Target, the UPF0235 protein DRJ31_04150 from a Candidatus Verstraetearchaeota archaeon: MGFVEDLGKAVRVKVCVKPQSGEDRFSLEGDELVYYTVEPLVKGRANASLVKALTKTLKVPREHVNIIYGVRDSVKVVEVRGVTVEEVKKRLLEALKKL

Starting nanobody: QVQLQESGGGLVQPGGSLRLSCAASGSISSKNEMGWYRQTPGNQRELVATINFMDLTEYADSLKGRFTISRENAENTVYLQMNSLKPEDTAIYYCKYDHNVLRRGSPDYWGQGTQVTVSS

In silico complex, binder last:
Amino acid sequence: MGFVEDLGKAVRVKVCVKPQSGEDRFSLEGDELVYYTVEPLVKGRANASLVKALTKTLKVPREHVNIIYGVRDSVKVVEVRGVTVEEVKKRLLEALKKL
Amino acid sequence: QVQLQESGGGLVQPGGSLRLSCAASGSISSKNEMGWYRQTPGNQRELVATINFMDLTEYADSLKGRFTISRENAENTVYLQMNSLKPEDTAIYYCKYDHNVLRRGSPDYWGQGTQVTVSS
Repeated sequence: MGFVEDLGKAVRVKVCVKPQSGEDRFSLEGDELVYYTVEPLVKGRANASLVKALTKTLKVPREHVNIIYGVRDSVKVVEVRGVTVEEVKKRLLEALKKL
Repeated sequence: QVQLQESGGGLVQPGGSLRLSCAASGSISSKNEMGWYRQTPGNQRELVATINFMDLTEYADSLKGRFTISRENAENTVYLQMNSLKPEDTAIYYCKYDHNVLRRGSPDYWGQGTQVTVSS
């Protein structure tokens, strides 16, 4: 199960956003996906950073990436269309290995 | 320290099936990958199948559709279901355990191997 869930028509990714960090990056801390961003948690800036990072990492158009839960919270659920759960897992794993 | 125990090999007729098991014990990581490789005399070990902690699987292209790797939930045991076996599948099958797929240079461990022989 973990932080990736297959809905058939879409894939959901659970992520904890940590703002005002020294860089934009993904990390796996325990069993949780964490996204660090230099952006603050105000006026949607951290949310925009997360969406941009996911579109780049998952190689999908921006309109296919939507925060469906936790827009105002640090723990967010993002729904992604146009990719399989296997591809999402593979591409997130690659982003995590850069460290 | 990780120890691996393979089982389930043996002699089978062409077209038959076997299920291999590999149980890992010791200091098990939650970020591991386990899998199966096989080797014939005079050749290098070749990938058969892997499954990682996210249940992401990979298979050698030539074996897709006939072999299936799986893992027990919350257990350190992987299985390889081998169907429609052919004489060219005859080999020693080795279990491999990669301790942490998120770290380069992470230690890996190999089992002792289990013989699979497919002959009429």

The site combined a target helix bearing Glu86, Lys89 and Lys90 with strand residue Leu28 and loop residues Phe3 and Gly30. The binder's CDR2 lay along the helix, and all three CDRs reached target Leu28. Numbering is sequential along each chain, with no antibody scheme. Every structure and binding outcome here was computed, and none was measured.

## Variant 1

K31S, M54H and L102V altered all three loops. Binder Lys31 and Leu102 had rested on target Leu28, with Lys31 also hydrogen bonding to the target's Gly30 backbone. Binder Met54 had touched target Phe3 and Lys89, bonding to the latter through its backbone. Predicted binding was far weaker than at the start, and no reliable pose emerged. Shorter or more polar side chains may have left hydrophobic surface uncovered.

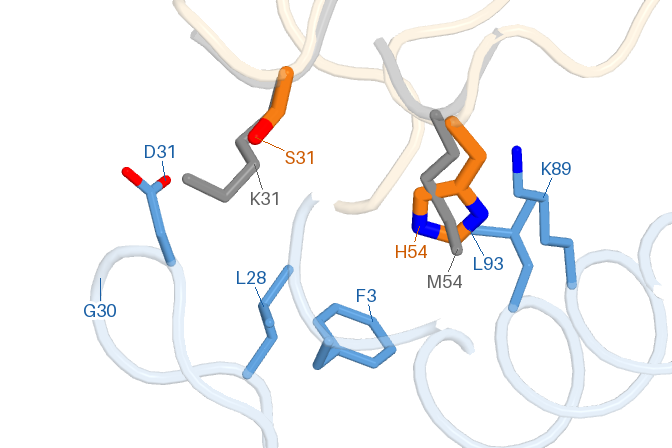
M54H and K31S laid onto the earlier pose near target Phe3, Leu28 and Lys89, with old side chains gray, new ones orange and target residues blue. Each close-up shows one of several predicted models, with close polar atoms joined by dashes; only those that persist from model to model count as bonds in the text.

## Variant 2

D55Y replaced an aspartate that grazed target Lys89, and L56E a leucine lying against target Glu86 and Lys90. The calculation strongly disfavored the pair and could not place the binder with confidence. Glutamate might have been repelled by Glu86, though the tyrosine could also have been responsible.

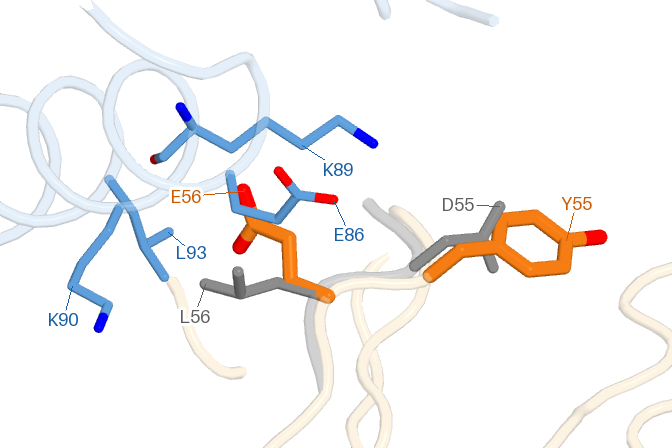
L56E and D55Y laid onto the earlier pose beside target Glu86, Lys89 and Lys90.

## Variant 3

V101I and D108A changed CDR3, where Val101 had only brushed target Leu93 and Lys97, and Asp108 had made no steady contact. Computed binding went up, making this the best design so far. Ile101 settled against both target residues, while Ala108 stayed clear. Binder Met54 gained target Met1, and binder Leu56 lost target Glu86. Isoleucine's extra carbon plausibly filled a gap along the helix, although the two changes were not separated.

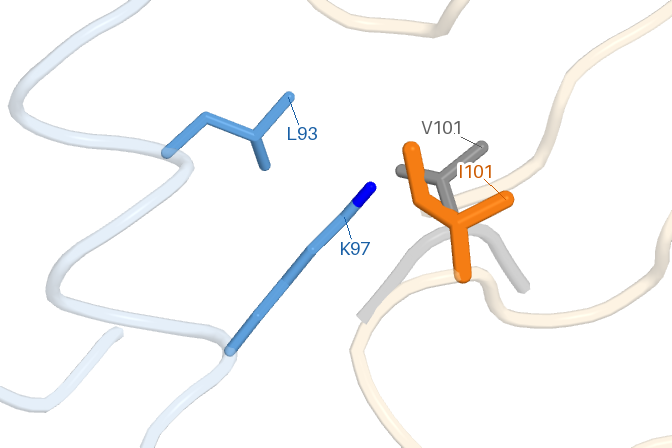
V101I beside target Leu93 and Lys97.

## Variant 4

S30D changed a serine at the edge of target Asp31, and F53P removed a ring resting on target Leu28 and Leu93. Against variant 3, predicted binding fell sharply, with no dependable pose. Proline probably could not span the two leucines, and the new aspartate may have repelled the target's own.

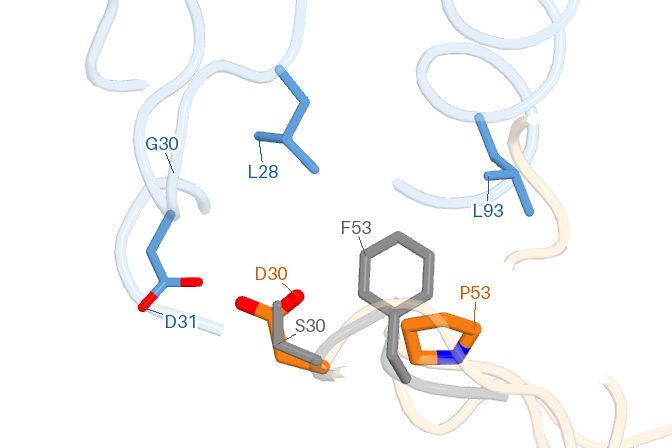
F53P and S30D laid onto the earlier pose near target Leu28, Asp31 and Leu93.

## Variant 5

L56P replaced the leucine against target Lys89 and Lys90, while I101V shortened the side chain against target Leu93 and Lys97. Together they were expected to hurt greatly, and the binder's position became uncertain. Valine had supported a pose in the starting design, so suspicion fell more on proline, which restricts the backbone.

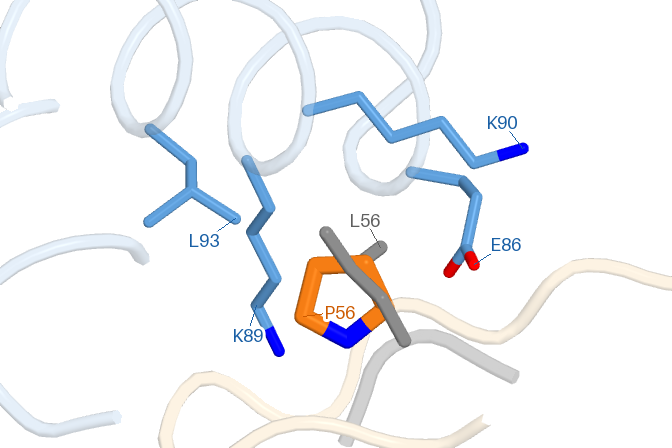
L56P near target Glu86, Lys89 and Lys90.

## Variant 6

S30Y enlarged the serine bordering target Asp31, and L102G removed a side chain touching target Leu28 and Leu96. Computed binding dropped far below variant 3, without a trustworthy pose. Glycine would have given up hydrophobic contact and loosened CDR3, while tyrosine may have crowded CDR1.

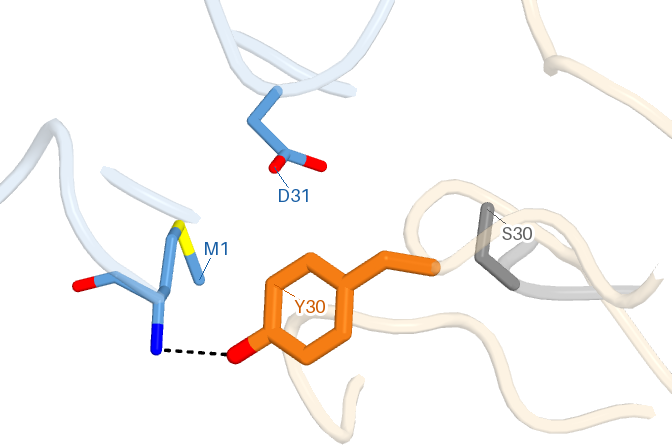
S30Y near target Met1 and Asp31.

## Variant 7

M54L exchanged the methionine touching target Met1, Lys89 and Leu93, and R104P replaced an arginine with no lasting target contact. Predicted binding was essentially unchanged, so variant 3 remained the best design so far. Leu54 kept Lys89, Leu93 and the backbone hydrogen bond to Lys89, trading Met1 for target Phe3. Pro104 made no steady contact either. Leucine appeared to do much the same hydrophobic job as methionine.

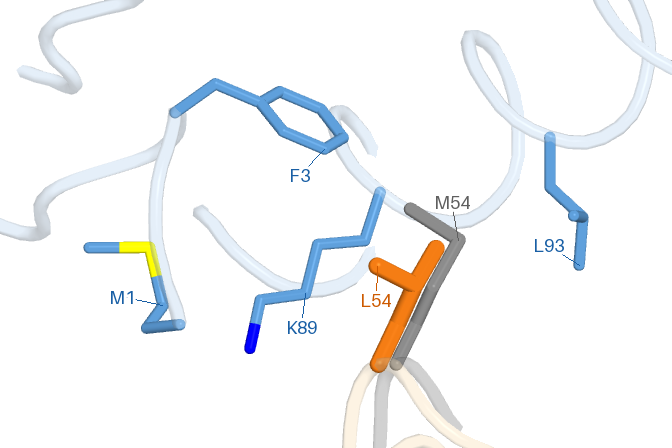
M54L among target Met1, Phe3, Lys89 and Leu93.

## Variant 8

K31F, M54F and I101W introduced three aromatic rings. The old residues had contacted, respectively, target Leu28 and Gly30; Met1, Lys89 and Leu93; and Leu93 and Lys97. Predicted binding was greatly reduced, and no convincing pose was found. The added bulk may have exceeded the room along the helix, but no one ring could be blamed.

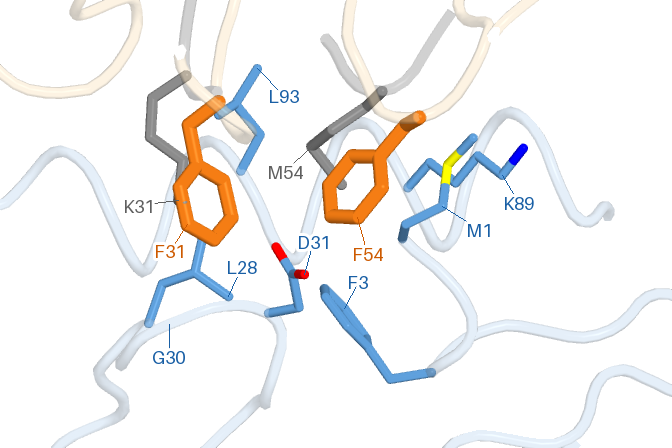
K31F and M54F near target Phe3, Leu28, Gly30 and Lys89.

## Variant 9

K31G removed the lysine that touched target Leu28 and bonded to target Gly30. M54L again replaced the methionine against target Met1, Lys89 and Leu93. The calculation favored this pair over variant 3, and it became the best design so far.

Binder Gly31 only skimmed Leu28, but binder Ser30 now rested on target Gly30 and hydrogen bonded to its backbone and to target Asp31. Leu54 touched target Phe3 and Lys89, keeping the backbone bond. Since M54L had been part of a neutral pair, the gain may have come from glycine letting CDR1 settle differently.

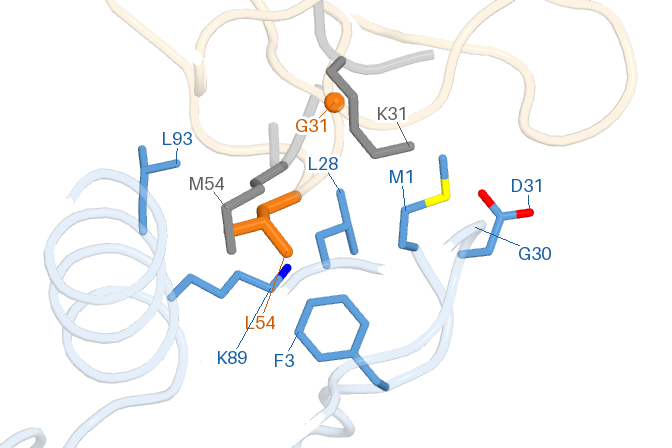
M54L and K31G near target Phe3, Leu28, Gly30, Asp31 and Lys89.

## Variant 10

S30R replaced the serine bonded to target Gly30 and Asp31. D55F changed an aspartate lightly touching target Met1 and Lys89, and L102A trimmed the leucine against target Leu28 and Leu96. Computed binding went down steeply from variant 9, leaving the pose unresolved. Arginine may not have fitted where serine bonded, and alanine was probably too short to reach both leucines.

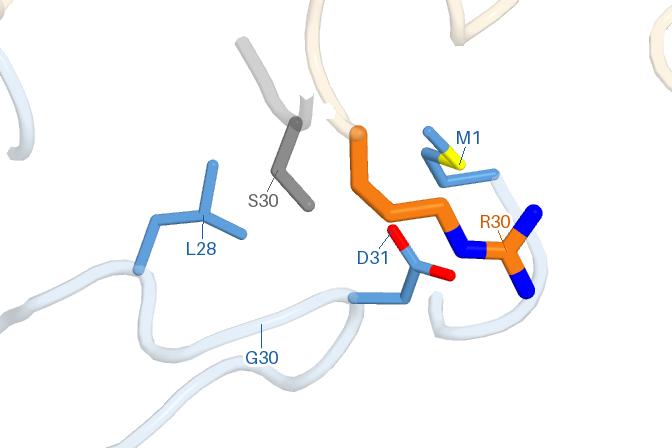
S30R laid onto the earlier pose near target Leu28, Gly30 and Asp31.

## Variant 11

G31Y put a ring where glycine had scarcely reached target Leu28. It came with S29N and R104P, both at positions lacking steady contact. Predicted binding was stronger than for variant 9, and all three changes passed into the new best design so far.

Binder Tyr31 lay against target Met1 and Leu28 and hydrogen bonded to the target's Gly30 backbone, while binder Ser30 lost its contacts. Asn29 and Pro104 stayed off the target. Tyrosine's combination of a broad ring and hydrogen bonding was the likeliest explanation, though the other changes could have shaped the loops.

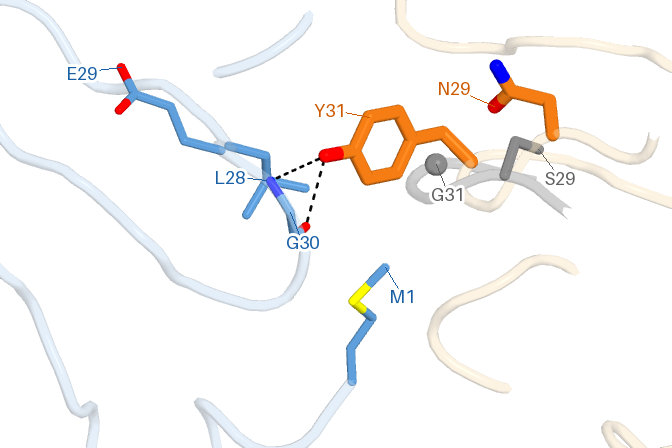
G31Y and S29N near target Met1, Leu28 and Gly30.

## Variant 12

F53L, L56S and L102I changed three hydrophobic contacts. Phe53 had touched target Met1, Leu28 and Leu93; Leu56, target Glu86, Lys89 and Lys90; and Leu102, target Leu28 and Leu96. The set was heavily disfavored relative to variant 11 and gave no reliable pose. The first two changes shrank side chains and the third moved a branch, so the close fit was probably lost.

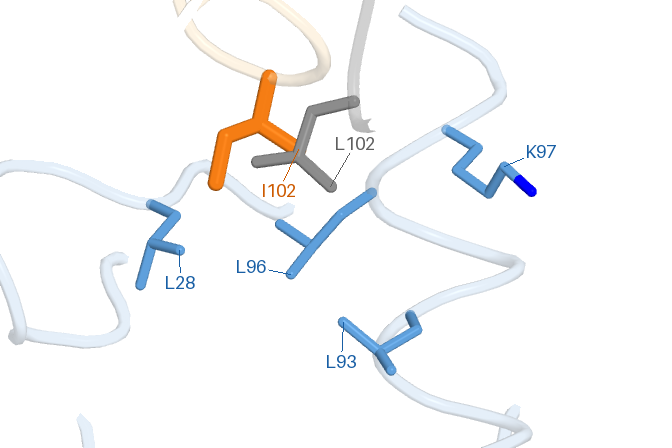
L102I near target Leu28, Leu93 and Leu96.

## Variant 13

Y31H replaced the tyrosine contacting target Met1, Leu28 and Gly30. I28T changed a binder residue without steady contact, and R103I one that grazed target Leu99. Predicted binding was reduced. Binder His31 retained Leu28 and the Gly30 hydrogen bond, but both it and binder Phe53 lost Met1. Neither Thr28 nor Ile103 engaged the target. The smaller ring may have been less able to hold the target's N-terminus.

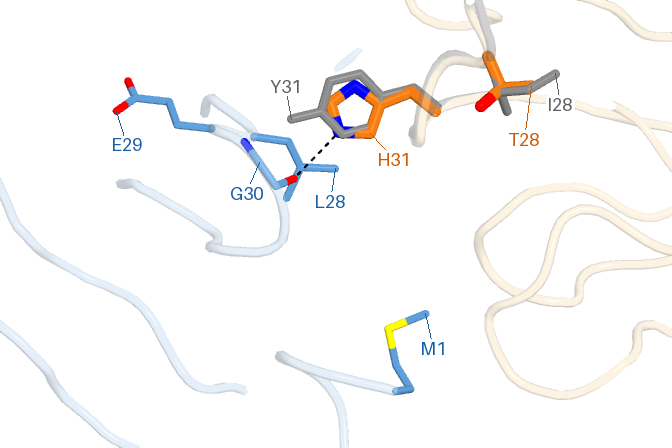
Y31H and I28T near target Met1, Leu28 and Gly30.

## Variant 14

Y31F removed the hydroxyl from the tyrosine bonded to target Gly30, and L56V shortened the leucine against target Glu86, Lys89 and Lys90. R103I again replaced the arginine near target Leu99. Computed binding went down by a large margin. Phe31 still touched target Met1 and Leu28 but lacked the hydrogen bond, Val56 kept the lysines but lost Glu86, and Ile103 made no steady contact. Both the missing bond and the shorter reach could have contributed.

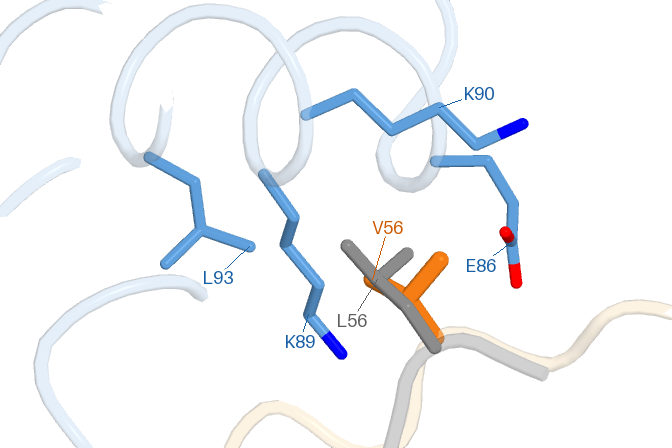
L56V beside target Glu86, Lys89 and Lys90.

## Variant 15

Y31H, F53L and L102V reduced three side chains around target Leu28. Tyr31 had also reached target Met1 and Gly30, Phe53 target Met1 and Leu93, and Leu102 target Leu96. The trio was expected to hurt badly, and the binder could not be placed confidently. Histidine had kept a pose in variant 13, which suggested that thinning the other two contacts added to the loss.

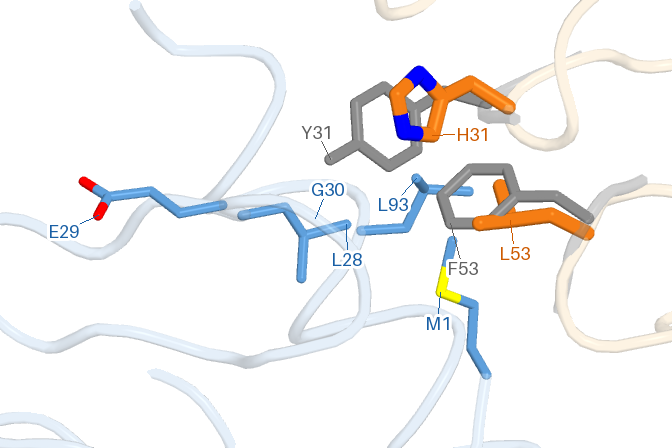
Y31H and F53L laid onto the earlier pose near target Met1, Leu28 and Leu93.

## Variant 16

F53L shrank the residue spanning target Met1, Leu28 and Leu93, while L56W enlarged the one against target Glu86, Lys89 and Lys90. Predicted binding was much weaker, with no settled pose. Extra bulk at 56 did not make up for the lost ring and may itself have crowded the helix.

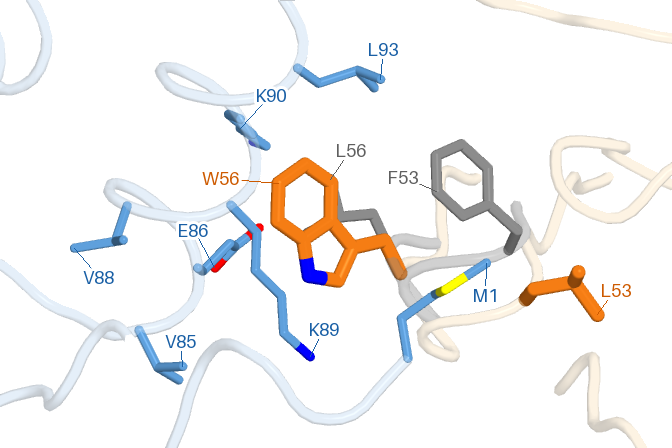
L56W and F53L laid onto the earlier pose near target Glu86, Lys89, Lys90 and Leu93.

## Variant 17

Y31M replaced the ring contacting target Met1, Leu28 and Gly30, and L56I rearranged the side chain along target Glu86, Lys89 and Lys90. The calculation disfavored this strongly and yielded no credible pose. Both replacements were hydrophobic, so shape or the loss of tyrosine's hydroxyl probably mattered.

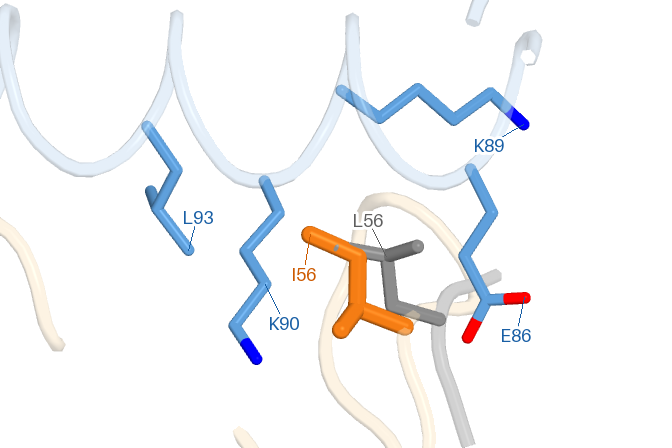
L56I near target Glu86, Lys89 and Lys90.

## Variant 18

Y31N put a small amide in place of the ring on target Met1 and Leu28. L56K placed a positive charge where leucine had met target Glu86, Lys89 and Lys90. Computed binding fell far below variant 11, and the pose was uncertain. Any attraction to Glu86 may have been outweighed by the target's lysines or the loss of the ring.

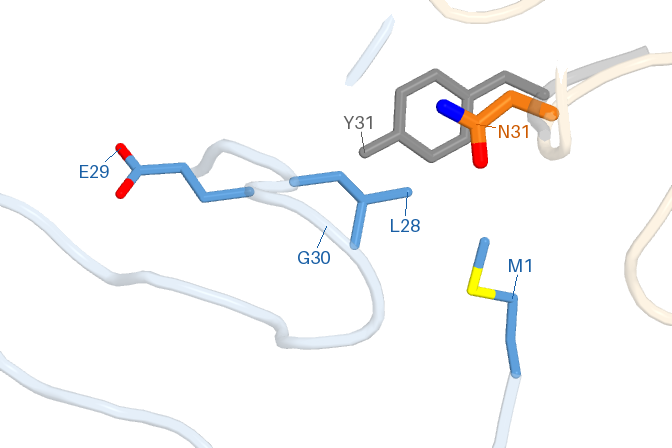
Y31N laid onto the earlier pose near target Met1, Leu28 and Gly30.

## Variant 19

Y31N was paired with L56T, replacing the same tyrosine on target Met1 and Leu28 and the same leucine on the helix. Predicted binding was again greatly reduced, with no dependable pose. An uncharged residue at 56 offered no rescue, pointing to lost hydrophobic contact at one or both positions.

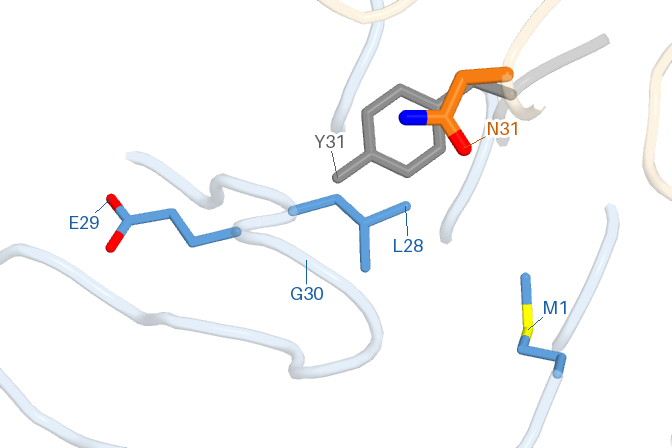
Y31N near target Met1, Leu28 and Gly30.

## The resulting design

Variant 11 was the best overall: QVQLQESGGGLVQPGGSLRLSCAASGSINSYNEMGWYRQTPGNQRELVATINFLDLTEYADSLKGRFTISRENAENTVYLQMNSLKPEDTAIYYCKYDHNILRPGSPAYWGQGTQVTVSS

It differed from the start by S29N, K31Y, M54L, V101I, R104P and D108A. Its predicted binding was far stronger, and its modelled interface was confident.

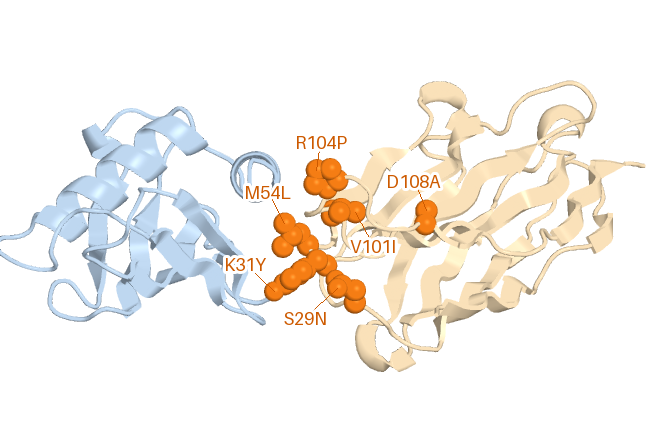
The whole final complex, with the target pale blue, the binder pale orange and side chains that differ from the start as orange spheres.

## What the target wants

The predictions favored hydrophobic coverage of target Met1, Phe3, Leu28, Leu93 and Leu96, with hydrogen bonds to the target's Gly30 backbone and Lys89. At binder position 31, the best design used tyrosine for both ring contact and hydrogen bonding. Glycine was workable when neighboring Ser30 supplied the bonds. Phe53 bridged target Met1, Leu28 and Leu93, while leucine or methionine suited binder position 54, whose backbone bonded to Lys89.

Binder Leu56 lay along target Glu86, Lys89 and Lys90, probably against the nonpolar stems of these charged residues. In CDR3, the predictions favored isoleucine at 101 against target Leu93, and leucine at 102 between target Leu28 and Leu96.

The calculations argued against replacing binder Phe53, Leu56 or Leu102, even with similar residues, and against bulky or charged replacements for binder Ser30 or aromatic ones for Asp55. Every such variant had far weaker predicted binding. Each also carried other changes, so these cautions are firmer for the combinations than for any single position.